Replacements in a minibinder against a Clostridium phage protein

Target, a phage protein from Clostridium: MAKKDFKNFRDPVVYVLNQELRKRNLRNKVSIEPGWDGELIQYPVELIRDSNKKVTKIIYATGADQWSQKLIRDGTGKIYQVKTTFPDSSTETIQINRFDNVVNTITEV

Starting binder: QKAKRTPTLSIDELIDQLRERLRKRSPEEAREFEELVKRFRRWEKDPGEPADVIAARILVGMFTMYRQLLRQQ

Predicted starting complex, target first:
């Protein structure tokens, strides 16, 4: 992992999500994605850390469009689940199942 | 509540389905998605921060896009 990859803090995930949702959801307001109805979100606004300096929550957008992802770690410190909380307070949780130290499958909880 | 969701999804199948859809939409999106996949594969093997956080965000993003695409079918 090159140090240069994080200099601009541009997140490829945010970029891909923004492109996809922008093109699909601007014309249809039934999107489940927070923040896309009002503003373009380029990258996370805030990271929250625990006492060990590990990121535990990622906050996107501001104001009424704010949404977040909680990073839940297993006993080895690997991120095991991600719980997304949308602006309407609904949640979705995915579980990350690994084999040989790489992601193998994803389970919706 | 409702019909049972698919409880487990192969990461390779998720990536393949997204790749195909993005390829049909735009060469630029397809190219950027391939870079995303390359970074994901590199970062998922690195246990340290920020790689682990970035890999998790990429997973969630891909899963979210996949679910949106299924709903539009």
């Amino acid at each position: 992992m090159a140090k240069k990859d994080f200099k601009n803090f541009r997140d490829p995930v945010v970029y891909v999500l923004n492109q996809e949702l922008r093109k699909r959801n601007l014309r249809n307001k039934v999107s489940i994605e927070p923040g896309w109805d009002g503003e373009l979100i380029q990258y996370p606004v805030e990271l929250i850390r625990d006492s060990n300096k590990k990121v535990t929550k990622i906050i996107y957008a501001t104001g009424a469009d704010q949404w977040s992802q909680k990073l839940i770690r297993d006993g080895t410190g690997k991120i095991y689940q991600v719980k997304t909380t949308f602006p309407d307070s609904s949640t979705e949780t995915i579980q990350i199942n690994r084999f040989d130290n790489v992601v193998n499958t994803i389970t919706e909880v | 509540q409702k019909a049972k969701r698919t409880p487990t999804l192969s990461i390779d199948e998720l990536i393949d389905q997204l790749r195909e859809r993005l390829r049909k939409r735009s060469p630029e999106e397809a190219r950027e998605f391939e870079e995303l996949v390359k970074r994901f594969r590199r970062w998922e093997k690195d246990p340290g921060e920020p790689a682990d956080v970035i890999a998790a965000r990429i997973l969630v993003g891909m899963f979210t896009m996949y679910r949106q695409l299924l709903r539009q079918q």

All structures and binding effects here are predicted from computer-generated interfaces, not measured.

1. Problem: The template, meaning the best design so far, is initially the starting binder. Its E44 packs against target V102 and hydrogen-bonds to the V103 backbone, I54 grazes target V13, Q68 rests on target E33, and E29 has no stable partner. Is predicted binding worse or better with E29I, E44R, I54Y and Q68A? Solution: Worse. The binder shifts, R44 keeps the backbone bond, I29 and Y54 only brush the target, and A68 loses target E33. The contacts single out no one replacement.

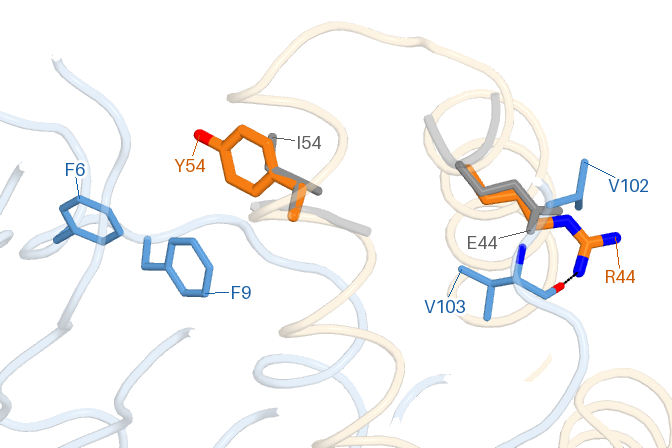
E44R and I54Y, with old side chains gray, new ones orange, and target F6, F9, V102 and V103 blue. Throughout, dashed lines are the polar contacts of just the one model drawn; a bond that most other predictions lack is treated as absent in the text.

2. Problem: Binder L59, in helix 3, sits against target I96, V103 and I106, while R71 makes no lasting contact. What consequence are L59F and R71Q predicted to have for binding? Solution: Binding becomes much weaker, and the binder cannot be placed reliably. The hydrophobic patch probably has too little room for a rigid ring.

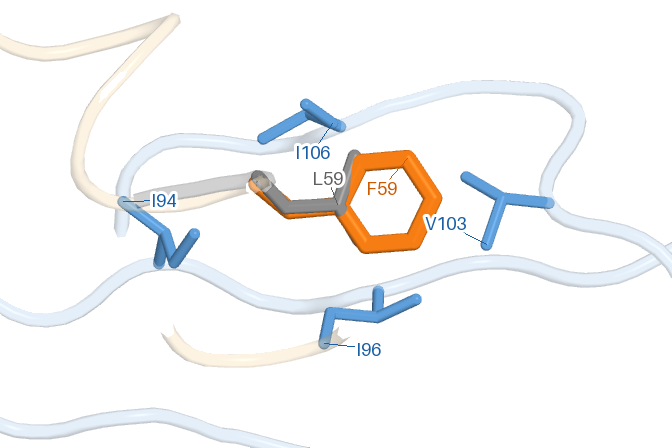
L59F beside target I94, I96, V103 and I106.

3. Problem: In helix 3, I58 packs against target V13, and binder L69 has no regular partner. Judge the I58K and L69M variant: does predicted binding drop? Solution: Yes, it drops sharply, leaving no dependable model of the complex. A likely cause is the cost of putting lysine's charge against a nonpolar surface, although the two replacements are not separated.

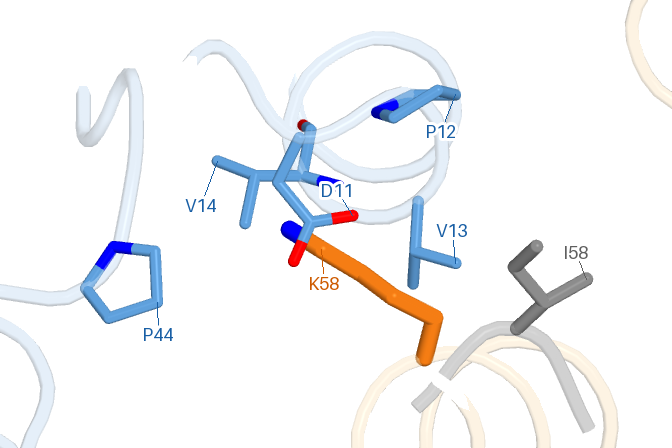
I58K near target D11, P12, V13 and V14.

4. Problem: Near opposite ends of helix 3, E49 forms a salt bridge with target R49 and Q68 touches target E33. Is predicted binding worse or better with E49L and Q68S? Solution: Far worse. Neither new residue holds a contact, and binder T64 also leaves target E33. Leucine cannot pair with arginine's charge, which may account for much of the loss.

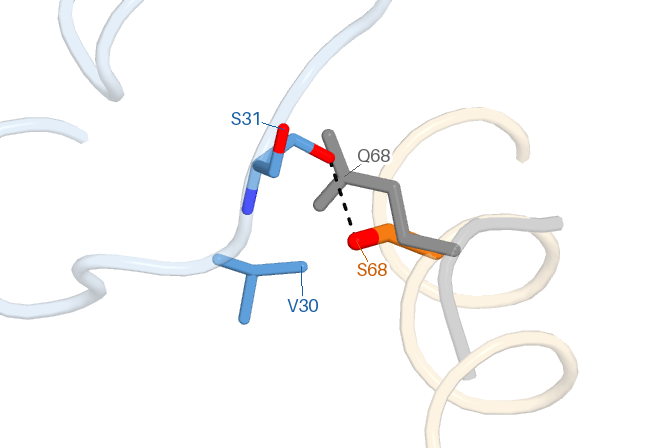
Q68S with target V30 and S31.

5. Problem: L14, in helix 1, lightly touches target I106, and E29, in helix 2, has no stable contact. What do L14R and E29Q do to predicted binding? Solution: It becomes much weaker. Contacts at those positions hardly change, but the binder's short strand loses hydrogen bonds from T8 to target T107 and from L9 to target I106. Arginine in place of a nearby leucine may unsettle this strand pairing.

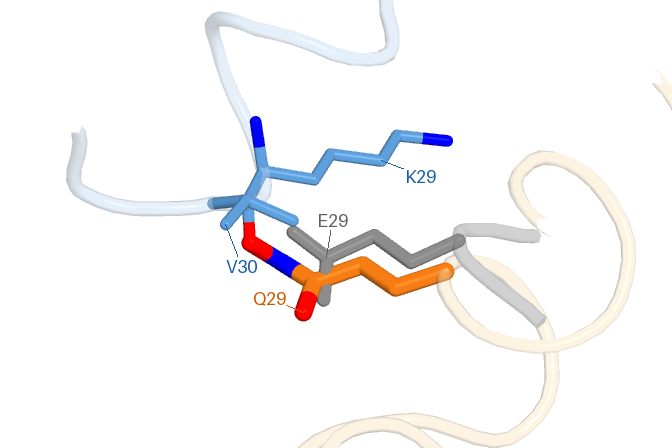
E29Q with target K29 and V30.

6. Problem: Binder E49 pairs with target R49, I54 grazes target V13, A56 lies against target I79, and W43 has no steady partner. Judge the W43V, E49D, I54F and A56Y variant: does predicted binding drop? Solution: Yes, steeply, and no trustworthy arrangement emerges. Tyrosine may overcrowd the space that alanine fits, and the shorter aspartate may fall short of the salt bridge, but neither effect is isolated.

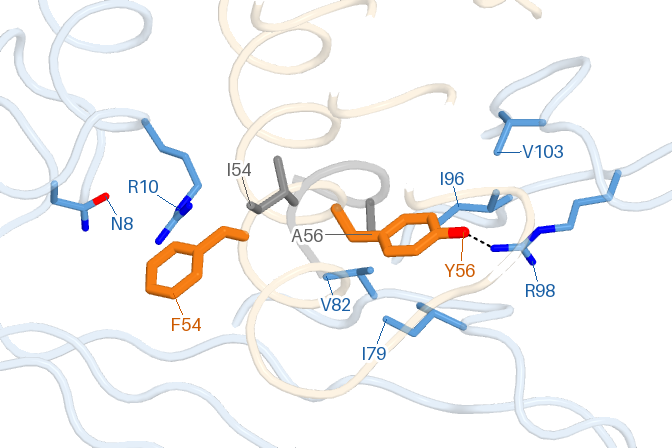
A56Y and I54F among target N8, R10, I79, V82 and I96.

7. Problem: Binder T8 touches target T105 and hydrogen-bonds to target T107, I11 meets target V103 and N104, and L59 covers target I96, V103 and I106. Binder D46, in a loop, is unengaged. Is predicted binding worse or better with T8V, I11V, D46W and L59Y? Solution: Worse. V11 retains a backbone bond to target N104 and Y59 keeps leucine's partners, but V8, lacking a hydroxyl, loses its hydrogen bond. Binder E44 also lets go of target V102 and V103, perhaps because extra bulk at position 59 displaces the binder.

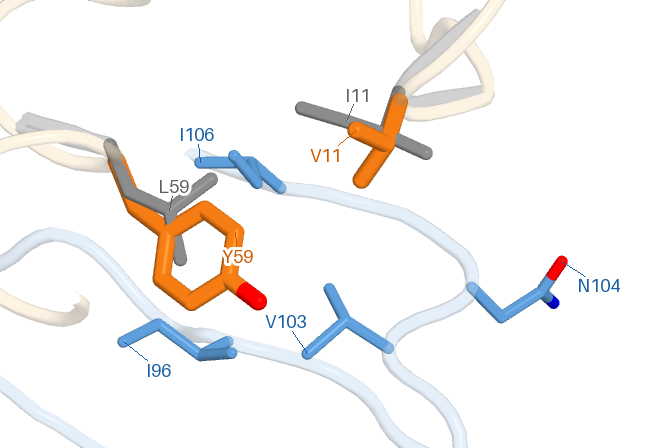
I11V and L59Y beside target I96, V103, N104 and I106.

8. Problem: Binder R21 and E32 lack stable contacts, whereas E44 holds target V102 and V103, and E49 pairs with target R49. What consequence do R21K, E32S, E44M and E49R have for predicted binding? Solution: It becomes weaker. M44 touches target V103 without a hydrogen bond, and the binder's new R49 merely brushes target K54. The lost bond and a positive charge facing basic residues are both plausible causes.

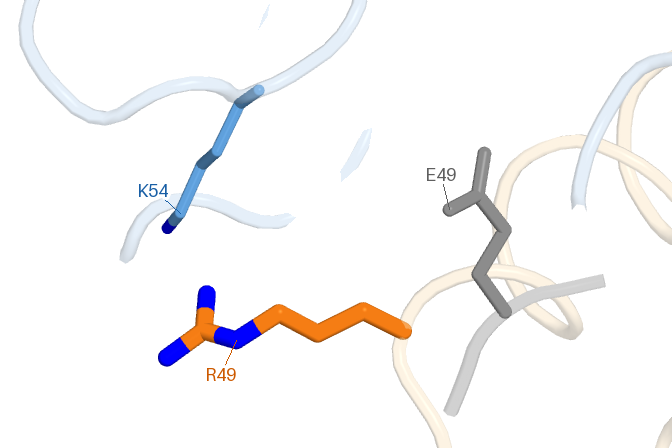
E49R with target K54.

9. Problem: In helix 3, D52 forms a salt bridge with target R73, and both D52 and A56 rest on target I79. Binder E32 and Q72 have no lasting partners. Judge the E32Y, D52I, A56V and Q72D variant: does predicted binding drop? Solution: Yes, greatly, and the binder's placement becomes uncertain. Isoleucine cannot supply the salt bridge, and branched valine may crowd target I79.

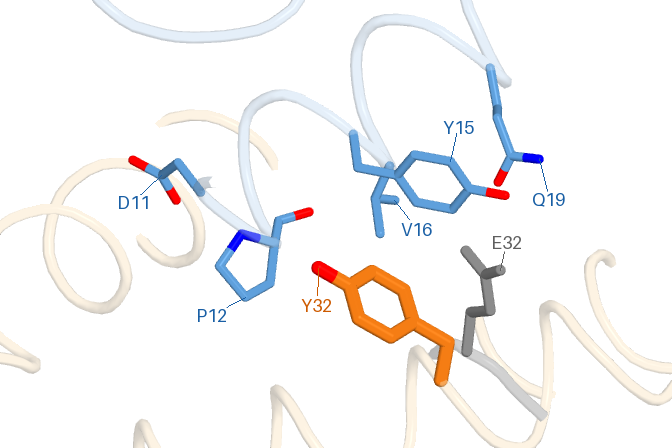
E32Y near target P12, Y15, V16 and Q19.

10. Problem: K45, in helix 2, leans on target V102, and binder A56 on target I79. Is predicted binding worse or better with K45R and A56N? Solution: Worse. R45 only skims target V102, while N56 still meets target I79. A polar amide probably suits that hydrophobic neighbor poorly, though looser packing at position 45 could also contribute.

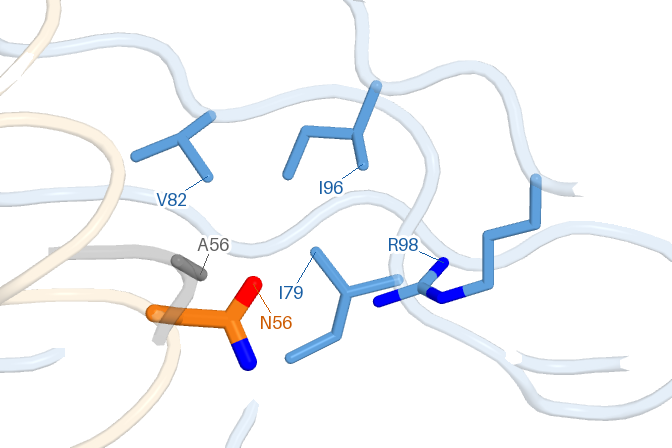
A56N among target I79, V82, I96 and R98.

11. Problem: Binder E44 touches target V102 and bonds to the V103 backbone, while D52 contacts target R73 and I79. What consequence are E44L and D52L expected to have for binding? Solution: Binding becomes much weaker, with no convincing bound structure. Leucine offers neither a side-chain hydrogen bond nor a charge, suggesting that at least one of these acids helps locate the binder.

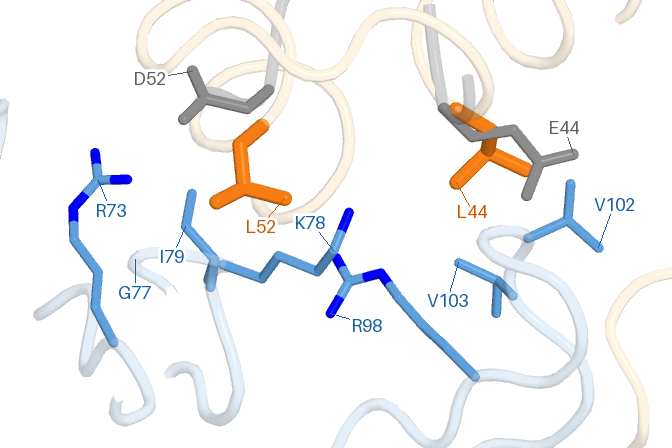
E44L and D52L with target R73, K78, I79, R98, V102 and V103.

12. Problem: T6, on the binder's strand, makes glancing contact with target E108, and I58 packs against target V13. Judge the T6G and I58A variant: does predicted binding drop? Solution: No, it climbs, and this variant becomes the template. G6 forms a backbone hydrogen bond with target E108, while A58 has no stable contact. As the binder shifts, its D52 trades target R73 for K78 and bonds to the target's I79 backbone. Flexible glycine may extend the strand pairing, and the smaller alanine may let helix 3 settle differently.

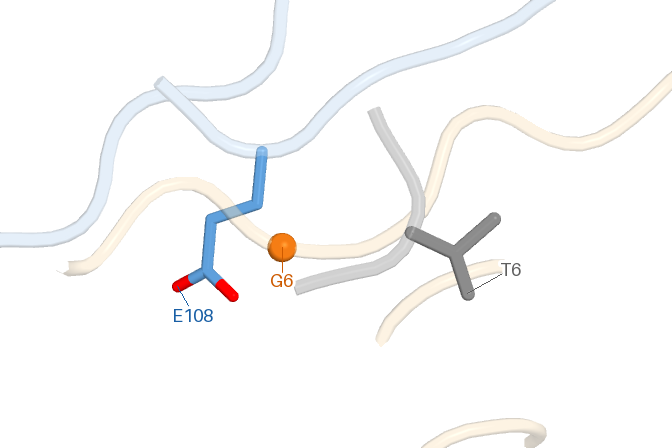
T6G beside target E108.

13. Problem: Binder R57 touches target I58 and hydrogen-bonds to target Y60, and F63 lies on target I94, I106 and E108. Binder Q68 grazes target K4 and F6, and Q17 is unengaged. Is predicted binding worse or better with Q17R, R57Q, F63Y and Q68A? Solution: Neither; it is about unchanged, and the template stays. Q57 keeps the bond to target Y60, Y63 adds one to target E108, and R17 and A68 hold no contacts. Position 57 may need only a hydrogen-bonding group, with or without a charge.

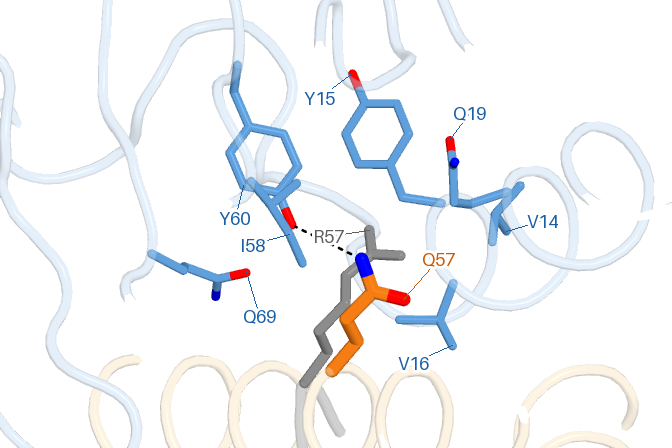
R57Q near target I58, Y60 and Q69.

14. Problem: Binder P7 skims target I106, T107 and E108, and L59 packs against target I96, V103 and I106. Binder T64 now has no steady partner, and Q68 brushes target K4 and F6. What consequence do P7E, L59A, T64Y and Q68R have for predicted binding? Solution: It becomes stronger, and all four enter the template. E7 makes a backbone hydrogen bond with target E108, and Y64 packs against target E92 and I94, hydrogen-bonding to the former. A59 just reaches target I106, as R68 does target P34. Removing proline frees a backbone NH and may ease strand pairing, while tyrosine adds reach, but the credit cannot be divided.

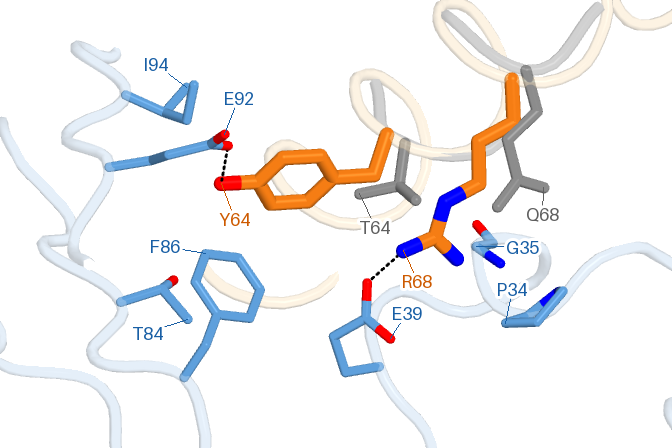
T64Y and Q68R with target P34, F86, E92 and I94.

15. Problem: Binder E49 now forms salt bridges with target R49 and R73, touches target K54 and bonds to the target's V55 backbone. Binder K4 grazes target E108, R25 rests on target I32, and F33 is unengaged. Judge the K4I, R25S, F33W and E49L variant: does predicted binding drop? Solution: Yes, it drops heavily. L49 finds target L47 and W33 finds target L17, but the binder moves and loses packing against target I32, V102 and V103. New hydrophobic contacts apparently cannot make up for these losses and for glutamate's polar network.

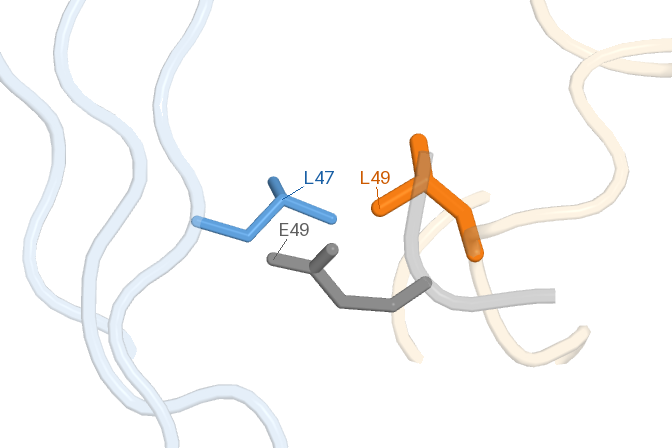
E49L with target L47.

16. Problem: Binder K4, in a loop, lightly touches target E108, and L9 pairs backbone to backbone with target I106. Is predicted binding worse or better with K4R and L9M? Solution: Neither; it is roughly the same, so the template is kept. M9 preserves the pairing and R4 packs against target E108 and V109. That gain may be offset as binder G6 loses its bond to target E108.

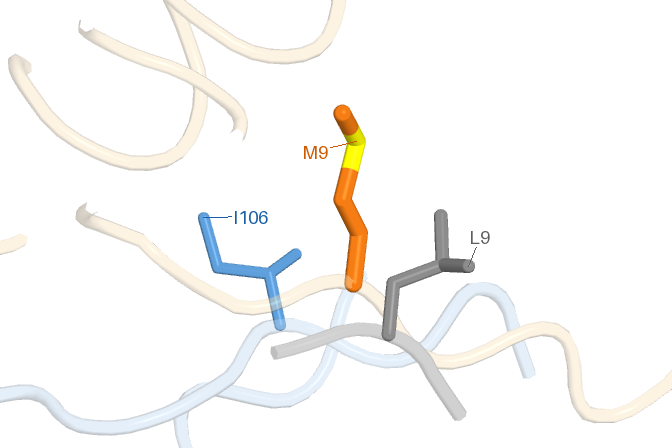
L9M beside target I106.

17. Problem: Binder L9 has its backbone bond with target I106, and E29, in helix 2, now lies against target V30 and I32. What consequence do L9M and E29L have for predicted binding? Solution: Essentially none, and neither is carried forward. M9 again keeps the bond, plausibly because it depends little on the side chain. L29 only brushes target E20 and R24, while new packing by binder L36 and M65 on target V13 and L17 may compensate.

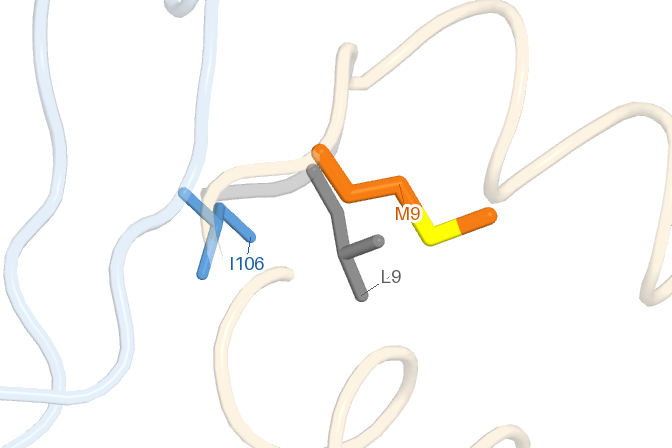
L9M with target I106.

18. Problem: Along helix 3, I54 touches target V16 and L17, R57 bonds to target Y60, V60 meets target V82 and I94, and F63 covers target I94, I106 and E108. Judge the I54L, R57S, V60A and F63A variant: does predicted binding drop? Solution: No, it holds about steady, and the template stays. S57 hydrogen-bonds to target Y60 and Q69, A60 keeps valine's partners, and L54 and A63 make only faint contact. Fresh packing, such as binder Y64 against target F86, may balance the losses.

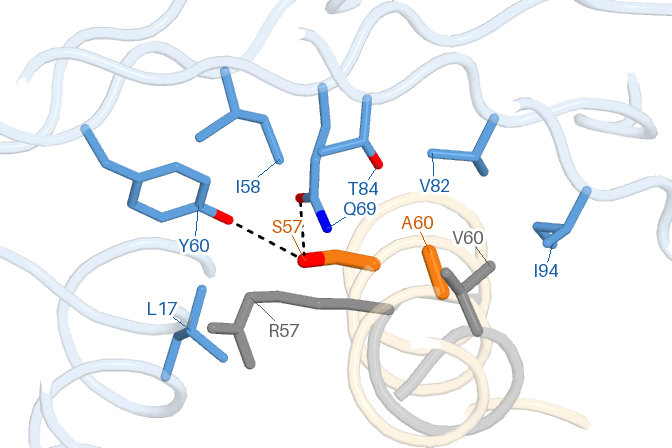
R57S and V60A among target Y60, Q69, V82 and I94.

The best design is the template from trial 14, carrying T6G, P7E, I58A, L59A, T64Y and Q68R. It is predicted to bind far better than the starting binder, with a confidently modelled interface.

Final binder: QKAKRGETLSIDELIDQLRERLRKRSPEEAREFEELVKRFRRWEKDPGEPADVIAARAAVGMFYMYRRLLRQQ

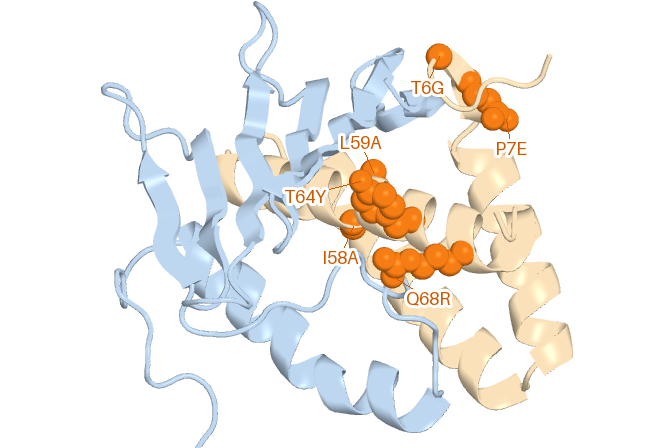
The whole final complex, with the target pale blue, the binder pale orange, and side chains that differ from the start as orange spheres.

The predictions favor a binder whose positions 6 to 11 pair through the backbone with target N104, I106 and E108. Glycine at 6 and glutamate in place of proline at 7 accompany longer pairing, threonine at 8 adds a hydrogen bond, and position 9 accepts leucine or methionine.

They also favor acids at binder positions 44, 49 and 52: E44 for the target's V103 backbone, E49 for target R49 and R73, and D52 for target K78 and R98. Further along helix 3, the preferred pattern is small residues at 56, 58 and 59, a hydrogen-bonding side chain at 57 for target Y60, tyrosine at 64 for target E92 and I94, and arginine at 67 for target E92 and E108. Binder positions 60 and 63 cover hydrophobic surface but appear tolerant in size.

Since the replacements come in groups, the cautions are inferences. The predictions argue against removing or reversing the three acidic charges, enlarging position 56, placing aromatic rings at 54 or 59, and putting a positive charge at 14 or 58.